# Stepwise changes to an antibody Fv against a Sphingobacterium DUF4783 protein

The target was a DUF4783 domain-containing protein from Sphingobacterium.

Target sequence: MMLFKPLMMLPLALFMLTDILGNAEQDIYQGLKDGNVKKIAAYFADNVSITLRNETGYYSKFQSEMVLKEFLRNYRALDVKSVPVKNDKQNYRTYEFVTSSSTFRVFVRFDIESDKIRISELRIE

Starting heavy (HC) and light (LC) chains, each numbered sequentially: VH: QVQLVQSGSELKKPGASVKVSCKASGYDSTLGLVNWVRQAPGQGLEWMGWIYDDDGETTYAQGFTGRFVFSLDTSVSTAYLQISSLKAEDTAVYYCARNGFSSGNSLAGLRPMDVWGQGTTVTVSS VL: DIQMTQSPSTLSASVGDRVTITCRASQSVLSEVAWYQQKPGKAPKLLIYKASNLESGVPSRFSGSGSGTEFTLTISSLQPDDFATYYCQQNYDSVFTFGQGTKLEIK

Predicted complex (target, then binder):
């Protein structure tokens, strides 16, 4: 008699990836909401593609942090909304960043290696 | 549009302290990221570190992590360099310099040091 | 720290010459290099930012090029006002560094 009670085996690597992405998503949300640059910049890769409005550049981690510092100095959150993704395994997250003067779409793409997650692309449009 | 005006030259004895000021003035008197740069007589430029006006974060170059202290008073748009236990080898011109900001809010990275103070000569004579 | 090495240390040239000063980074700094001019008793003046961008008000005879580890400052036709000391500087990481400087002297 055999049983195949279905054994739901989520591969350990995949389960850890989902947790890491969820933690990063929440940290970025809080960073945007609180104007806490360090909470977001801790995830920057060594080099990051950044788009601000219609300008795109490729920056070091330090330069990316300084771009973000300047942006959040000029724009304080009234509200931040996470935009649902189709699939939790998507390597990106999107937010609506509502300020007194503008609403921005913030897009973050991750580079995922083992249990390390880094932001490789940031778009603020 | 913005100027950095430093305090006047100082003549000090070894073991004393000095505090150099760097005041931002003009239409946009925001300090931003303020650098301190040393130039000993006949020598090149030596970056000492920076301080950021929003949160007071500092970075010091190696060799400047002891007797050299950066501080701010944002209410008067002024950055300070304090040097304690002065030595003859501290004799130099000290510059403050600010990294640029775009007035159009279309920033793409930190601009280099485009606004410089006039320099403050500190002379330490034994 | 990222070391910035300039070459040459001293350069003798005549008015009208084309001169090139080079700067080498000890690791890739992308294009995060600035060039400064300094005359005796004066604060440094920014010439070039992000390797190749001319600062406003700087004469068009100045140009910059390079990326990664190798960078150049070129003066296409040297003028009397250009005799000065030139510094490269990286702002790729949070610890900035200057090159040791290149003194450009009249021949």
């Amino acid at each position: 008699m055999m049983l195949f009670k279905p054994l739901m085996m989520l591969p350990l690597a995949l389960f850890m990836l989902t947790d890491i992405l969820g933690n990063a998503e929440q940290d970025i949300y809080q960073g945007l909401k609180d104007g806490n640059v360090k909470k977001i910049a801790a995830y920057f890769a060594d080099n990051v593609s950044i788009t601000l409005r219609n300008e795109t550049g490729y920056y070091s981690k330090f330069q990316s942090e300084m771009v973000l510092k300047e942006f959040l100095r000029n724009y304080r959150a009234l509200d931040v909304k996470s935009v649902p993704v189709k699939n939790d395994k998507q390597n990106y997250r999107t937010y609506e960043f509502v300020t007194s003067s503008s609403t921005f779409r913030v897009f973050v793409r991750f580079d995922i290696e083992s249990d390390k997650i880094r932001i490789s692309e940031l778009r603020i449009e | 549009q913005v100027q950095l005006v430093q305090s006047g030259s100082e003549l000090k004895k070894p073991g004393a302290s000095v505090k150099v000021s760097c005041k931002a003035s003009g239409y946009d008197s925001t300090l931003g990221l303020v650098n301190w740069v040393r130039q000993a007589p006949g020598q090149g430029l030596e970056w000492m570190g920076w301080i950021y006006d929003d949160d007071g974060e500092t970075t010091y170059a190696q060799g400047f992590t002891g007797r050299f202290v950066f501080s701010l008073d944002t209410s008067v748009s002024t950055a300070y360099l304090q040097i304690s236990s002065l030595k003859a080898e501290d004799t130099a011109v000290y510059y403050c310099a600010r990294n640029g900001f775009s007035s159009g809010n279309s920033l793409a990275g930190l601009r280099p040091m485009d606004v410089w103070g006039q320099g403050t000569t500190v002379t330490v004579s034994s | 720290d990222i070391q910035m090495t300039q070459s040459p240390s001293t350069l003798s040239a005549s008015v009208g010459d084309r001169v090139t000063i080079t700067c080498r980074a000890s690791q890739s700094v992308l294009s995060e290099v600035a060039w400064y001019q300094q005359k005796p008793g004066k604060a440094p003046k920014l010439l070039i930012y992000k390797a190749s961008n001319l600062e406003s008000g700087v004469p068009s005879r100045f140009s910059g090029s390079g990326s990664g580890t190798e960078f150049t400052l070129t003066i296409s036709s040297l003028q009397p006002d250009d005799f000065a000391t030139y510094y490269c500087q990286q702002n790729y990481d949070s610890v900035f560094t200057f090159g040791q400087g290149t003194k450009l002297e009249i021949k």

All structures and outcomes described here were predicted by computation, and none was measured.

## Step 1: LC Glu32Tyr and Phe96Trp

Together, LC Glu32Tyr and Phe96Trp were predicted to diminish binding, so the starting antibody remained the working design. In CDR-L1, Tyr32 rested against target Gln63 as the glutamate had, and in CDR-L3, Trp96 kept the contact with target Phe62. However, LC Tyr92 lost its hydrogen bond to target Asn47. The larger rings may have shifted the light chain's fit, though neither change could be blamed individually.

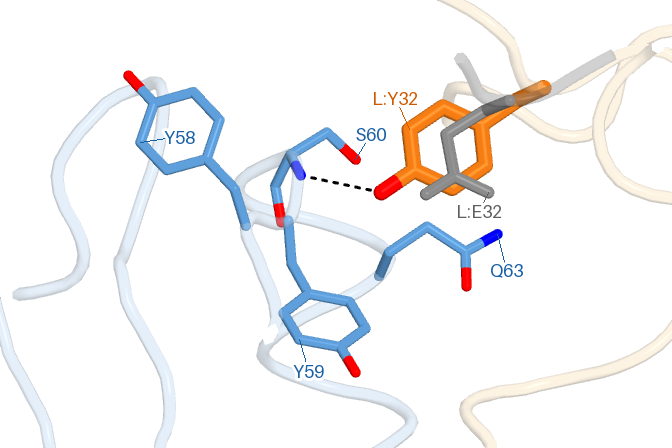
LC Glu32Tyr is shown with the old side chain in gray, the new one in orange, and target Tyr58, Tyr59, Ser60 and Gln63 in blue. Dashes in these pictures mark polar contacts in a single prediction; a bond that most other predictions lack is treated as absent in the text.

## Step 2: HC Phe101Ile

HC Phe101Ile left predicted binding about the same and was not kept. This CDR-H3 residue lay against target Glu70 before and after, while HC Ser103 gained a backbone hydrogen bond to target Asn74. A branched aliphatic side chain could apparently stand in for the aromatic ring.

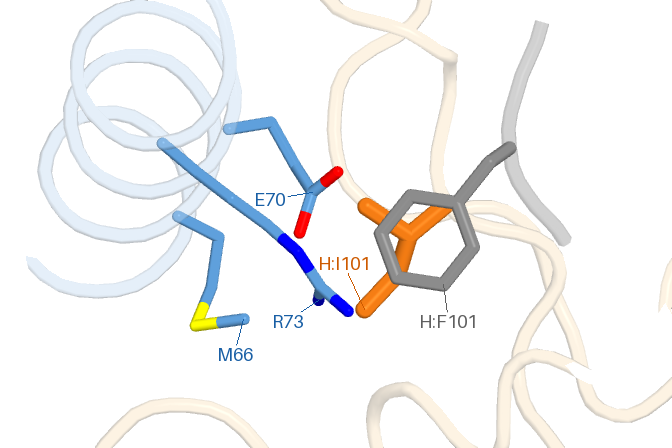
HC Phe101Ile is shown beside target Met66, Glu70 and Arg73.

## Step 3: HC Leu107Pro

HC Leu107Pro came out level with the working design in the prediction and was set aside. The CDR-H3 leucine had only grazed target Leu52, Glu55 and Val67. Proline settled against target Leu52, Glu55, Thr56 and Tyr59, with a backbone hydrogen bond to Tyr59. HC Phe101 also reached target Met66, and HC Asn105 met target Arg53. Why this closer fit brought no benefit was unclear.

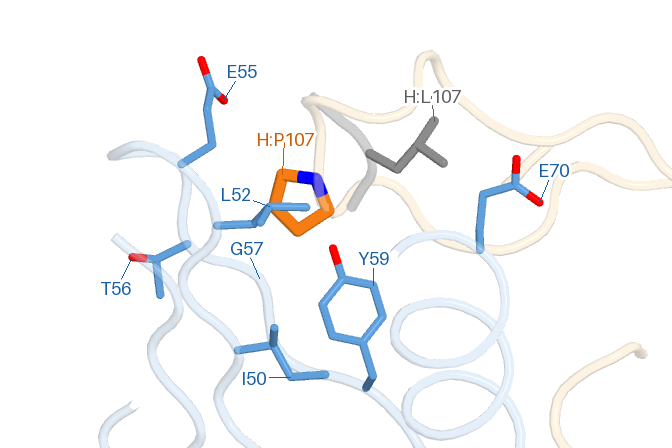
HC Leu107Pro appears among target Ile50, Leu52, Glu55, Thr56, Gly57, Tyr59 and Glu70.

## Step 4: HC Phe101Leu

HC Phe101Leu was computed to be neutral, so phenylalanine stayed. Leucine made only faint contact with target Glu70, but backbone hydrogen bonds appeared from HC Ser103 to target Asn74 and from HC Leu107 to target Tyr59. Together with step 2, this suggested that the position accepted hydrophobic side chains of several shapes.

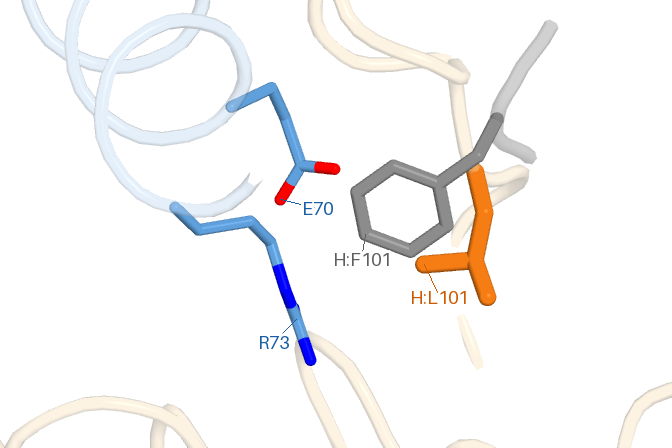
HC Phe101Leu is drawn with target Glu70 and Arg73.

## Step 5: LC Leu30Thr and Ser94Ile

The variant with LC Leu30Thr and Ser94Ile was predicted to bind worse and was dropped. In CDR-L1, Leu30 had leaned on target Tyr58, whereas the shorter, more polar threonine merely brushed target Asn47. In CDR-L3, Ile94 retained serine's contact with target Phe62. As in step 1, the hydrogen bond between LC Tyr92 and target Asn47 disappeared. That loss, or the missing hydrophobic contact with Tyr58, may have accounted for the result.

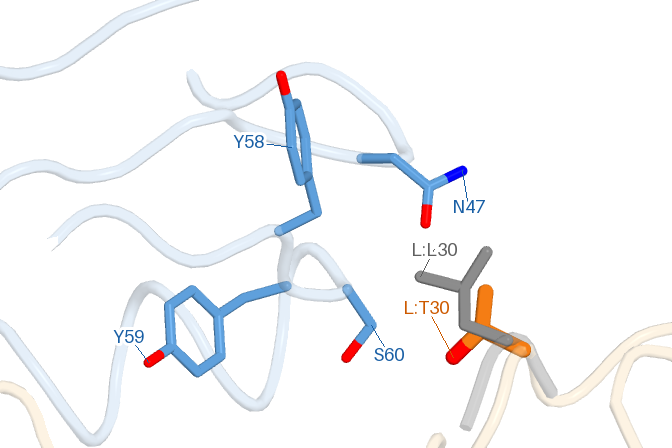
LC Leu30Thr is shown near target Asn47, Tyr58, Tyr59 and Ser60.

## Step 6: HC Gly32Thr

HC Gly32Thr made no appreciable difference to predicted binding and was not adopted. Like glycine, threonine at this CDR-H1 position scarcely reached target Arg73. Elsewhere, HC Phe101 gained contact with target Met66, and HC Leu107 formed a backbone hydrogen bond to target Tyr59.

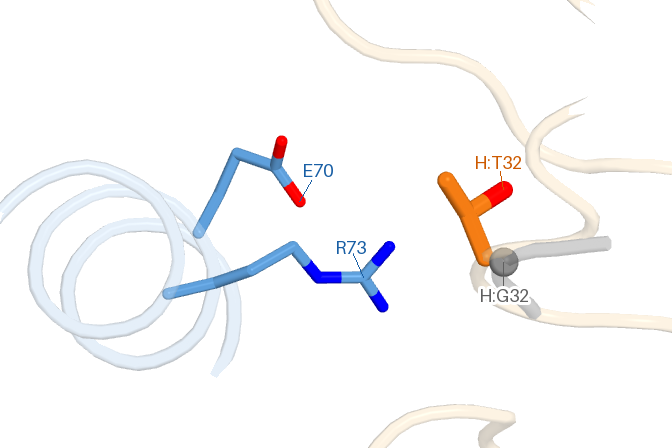
HC Gly32Thr appears with target Glu70 and Arg73.

## Step 7: HC Gly32His and LC Glu32Asp

The combination of HC Gly32His and LC Glu32Asp was predicted to boost binding and became the working design. Histidine formed a hydrogen bond to target Arg73, which glycine had hardly contacted. An uncharged histidine ring can accept such a bond from arginine, and it reaches farther than threonine. On the light chain, the shorter aspartate eased away from target Gln63, leaving only light contact with it and Ser60.

HC Phe101 and Leu107 gained the same contacts as in the neutral step 6, so those were an unlikely explanation. The histidine's bond was a plausible one, but neither change was tested alone.

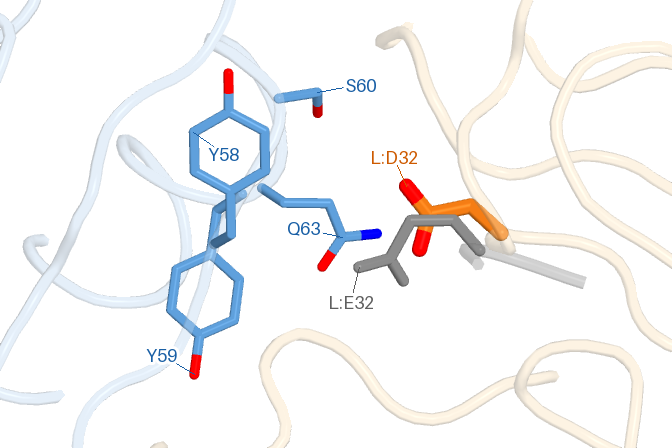
LC Glu32Asp is drawn beside target Tyr58, Tyr59, Ser60 and Gln63.

## Step 8: LC Asn91Tyr

With LC Asn91Tyr, predicted binding matched that of the new working design, and asparagine was retained. Both residues made a backbone hydrogen bond from CDR-L3 to target Gln63, although HC Leu107 lost its bond to target Tyr59. A main-chain bond needs no particular side chain, which may explain the tolerance.

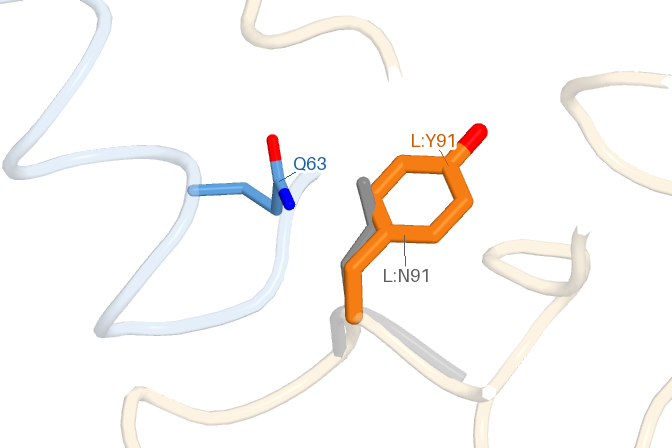
LC Asn91Tyr is shown with target Gln63.

## Step 9: HC Asn105Tyr

HC Asn105Tyr came out neither ahead nor behind in the prediction and was left out. The CDR-H3 asparagine had skimmed target Leu52 and Arg53, while tyrosine lay against target Arg53 and Tyr75. HC Leu107 added contacts with target Ile50 and Thr51 and a backbone hydrogen bond to Glu55. As in step 3, broader contact did not translate into a predicted gain.

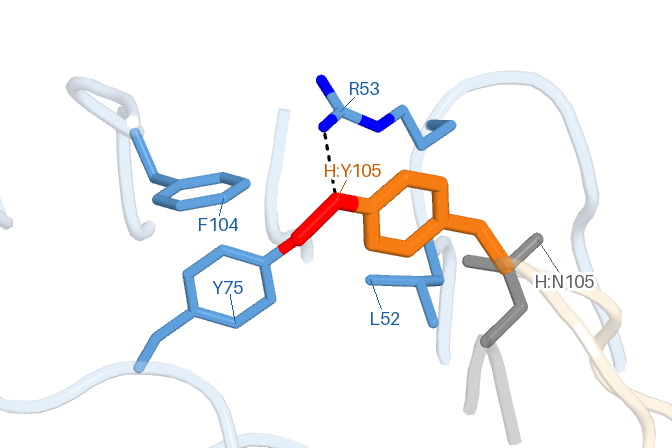
HC Asn105Tyr appears among target Leu52, Arg53, Tyr75 and Phe104.

## Step 10: HC Glu57Pro and LC Asp93Thr

Pairing HC Glu57Pro with LC Asp93Thr was predicted to destabilize the complex, and both changes were discarded. In CDR-H2, Glu57 had formed salt bridges with target Lys38 and Lys69, despite lying near the like-charged target Glu65. Proline made no lasting contact with the target. In CDR-L3, position 93 stayed at the fringe of target Phe62.

The lost salt bridges were the likeliest cause, apparently outweighing any relief from repulsion, though the proline was not tested separately.

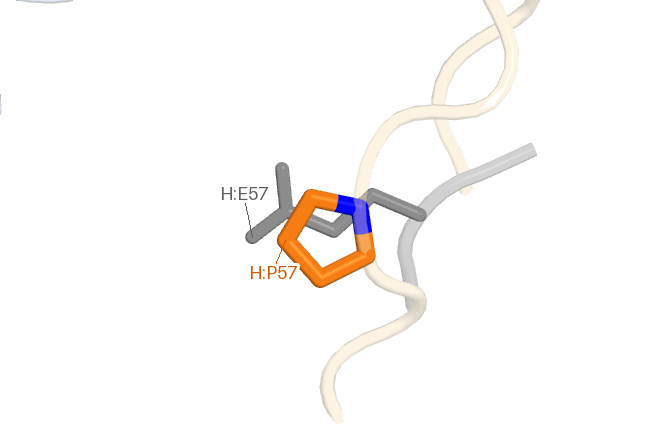
HC Glu57Pro is shown with the old binder laid onto the new pose and no target residue close enough to draw.

## Step 11: HC Ala108Pro

HC Ala108Pro was computed to be favorable and joined the working design. Just before this change, the CDR-H3 alanine had only glancing contact with target Tyr59. Proline nestled against target Leu52 and made a backbone hydrogen bond to Tyr59. Its ring adds nonpolar surface and restricts the backbone, so it may have held the loop in a shape suited to this patch.

The predicted gain came despite losses: HC Tyr52 parted from target Met66, and backbone hydrogen bonds vanished from HC Leu107 to target Tyr59 and from HC Leu110 to target Gln63.

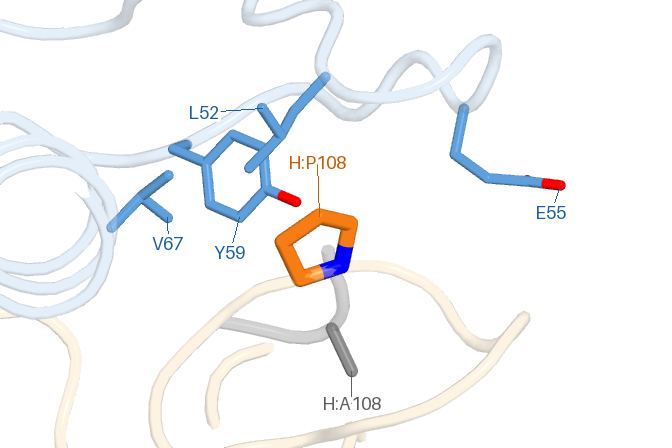
HC Ala108Pro is drawn with target Leu52, Glu55, Tyr59 and Val67.

## Step 12: LC Asp93Trp

The LC Asp93Trp variant was predicted to bind about as well as the working design and was not carried forward. For all its bulk, tryptophan remained as marginal to target Phe62 as aspartate had been. HC Tyr52 regained target Met66 and formed a hydrogen bond to target Glu70. The charge at LC 93 seemed dispensable, which pointed further toward HC Glu57Pro as the costly change in step 10.

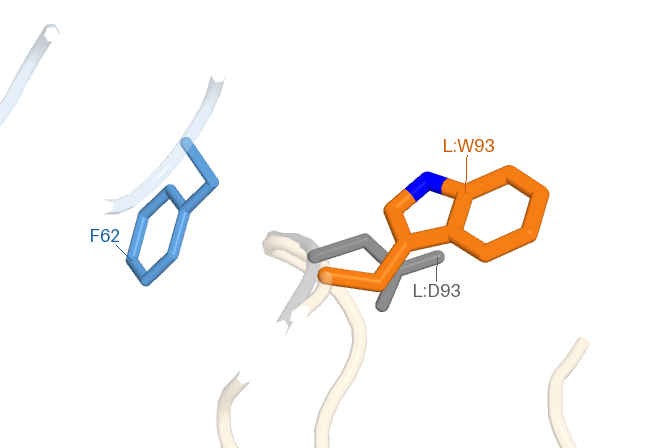
LC Asp93Trp appears beside target Phe62.

## Step 13: HC Ser106Tyr

The prediction was essentially unmoved by HC Ser106Tyr, so serine stayed. Both residues made only passing contact with target Glu55. This CDR-H3 side chain probably lay too far toward the edge of the interface for an added ring to matter.

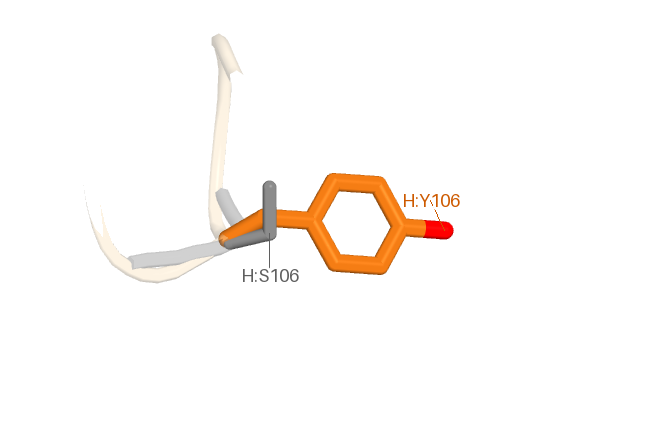
HC Ser106Tyr is shown with no target residue near enough to draw.

## Step 14: LC Asn91Tyr and Ser94Pro

LC Asn91Tyr and Ser94Pro were jointly computed to be neutral, and neither was kept. Tyr91 again preserved the backbone hydrogen bond to target Gln63, while Pro94 took serine's place against target Phe62. CDR-L3 thus held the same partners with quite different side chains.

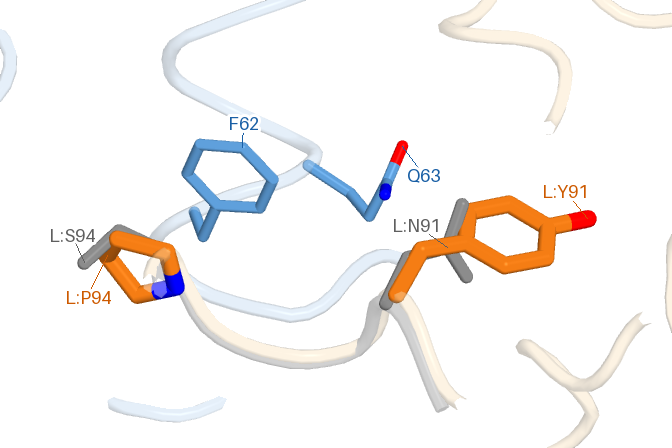
LC Asn91Tyr and Ser94Pro are drawn with target Phe62 and Gln63.

## Step 15: LC Ser94Asn

LC Ser94Asn was predicted neither to boost nor to diminish binding, leaving the working design as it was. Asparagine sat against target Phe62, as serine, isoleucine and proline had. This tolerance hinted that LC Leu30Thr drove the result in step 5, although a cost from isoleucine could not be excluded.

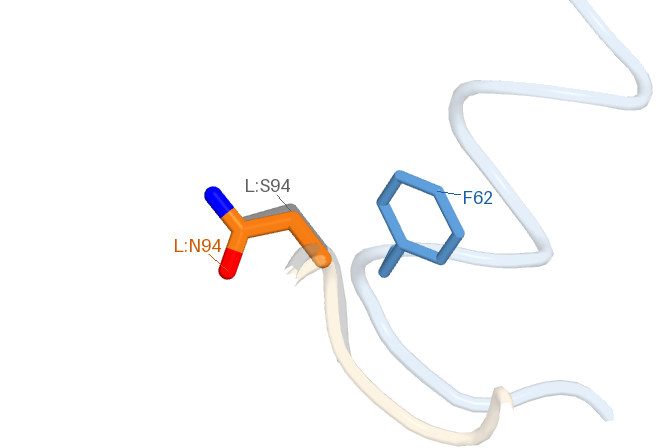
LC Ser94Asn is shown next to target Phe62.

## The final design

The best design, reached in step 11, carried HC Gly32His, HC Ala108Pro and LC Glu32Asp. It came out ahead of the starting antibody in the prediction, and its interface was modelled with confidence.

Final sequences: VH: QVQLVQSGSELKKPGASVKVSCKASGYDSTLHLVNWVRQAPGQGLEWMGWIYDDDGETTYAQGFTGRFVFSLDTSVSTAYLQISSLKAEDTAVYYCARNGFSSGNSLPGLRPMDVWGQGTTVTVSS VL: DIQMTQSPSTLSASVGDRVTITCRASQSVLSDVAWYQQKPGKAPKLLIYKASNLESGVPSRFSGSGSGTEFTLTISSLQPDDFATYYCQQNYDSVFTFGQGTKLEIK

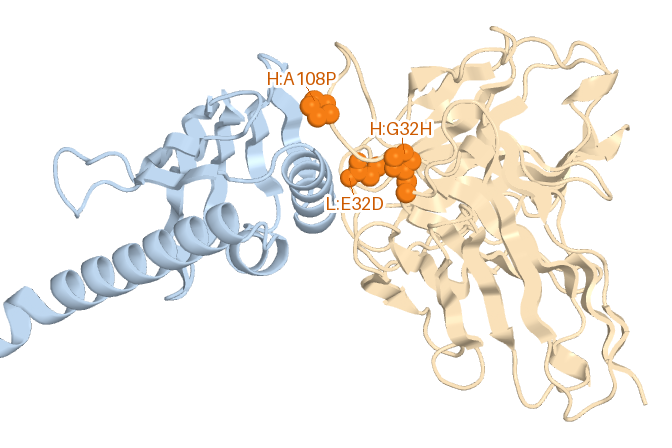
The whole final complex is shown with the target in pale blue, the binder in pale orange, and the side chains from HC Gly32His, HC Ala108Pro and LC Glu32Asp as orange spheres.

## What this target wanted from a binder

The predictions favored acidic CDR-H2 side chains facing the target's basic helical residues. HC Asp53 paired with target Arg73, HC Asp55 with Lys69, and HC Glu57 with Lys38 and Lys69. Nearby, histidine at HC 32 was favored in combination with aspartate at LC 32, although its bond to Arg73 was not evident in the final model.

Aromatic and aliphatic side chains covered the nonpolar helical surface, with HC Trp50, HC Leu110 and LC Phe96 on target Phe62, and HC Phe101 and Leu110 on target Met66. Along the target's strands, the predictions favored proline at HC 108 against Leu52 and Tyr59, leucine at LC 30 against Tyr58, and LC Tyr92 hydrogen-bonded to Asn47 and Ser60.

Larger aromatic residues at HC 105, HC 106, LC 91 and LC 93 brought no predicted benefit. The changes to avoid, each inferred from paired changes, were removing the acid at HC 57, shortening the hydrophobic side chain at LC 30, and enlarging LC 32 and LC 96 together.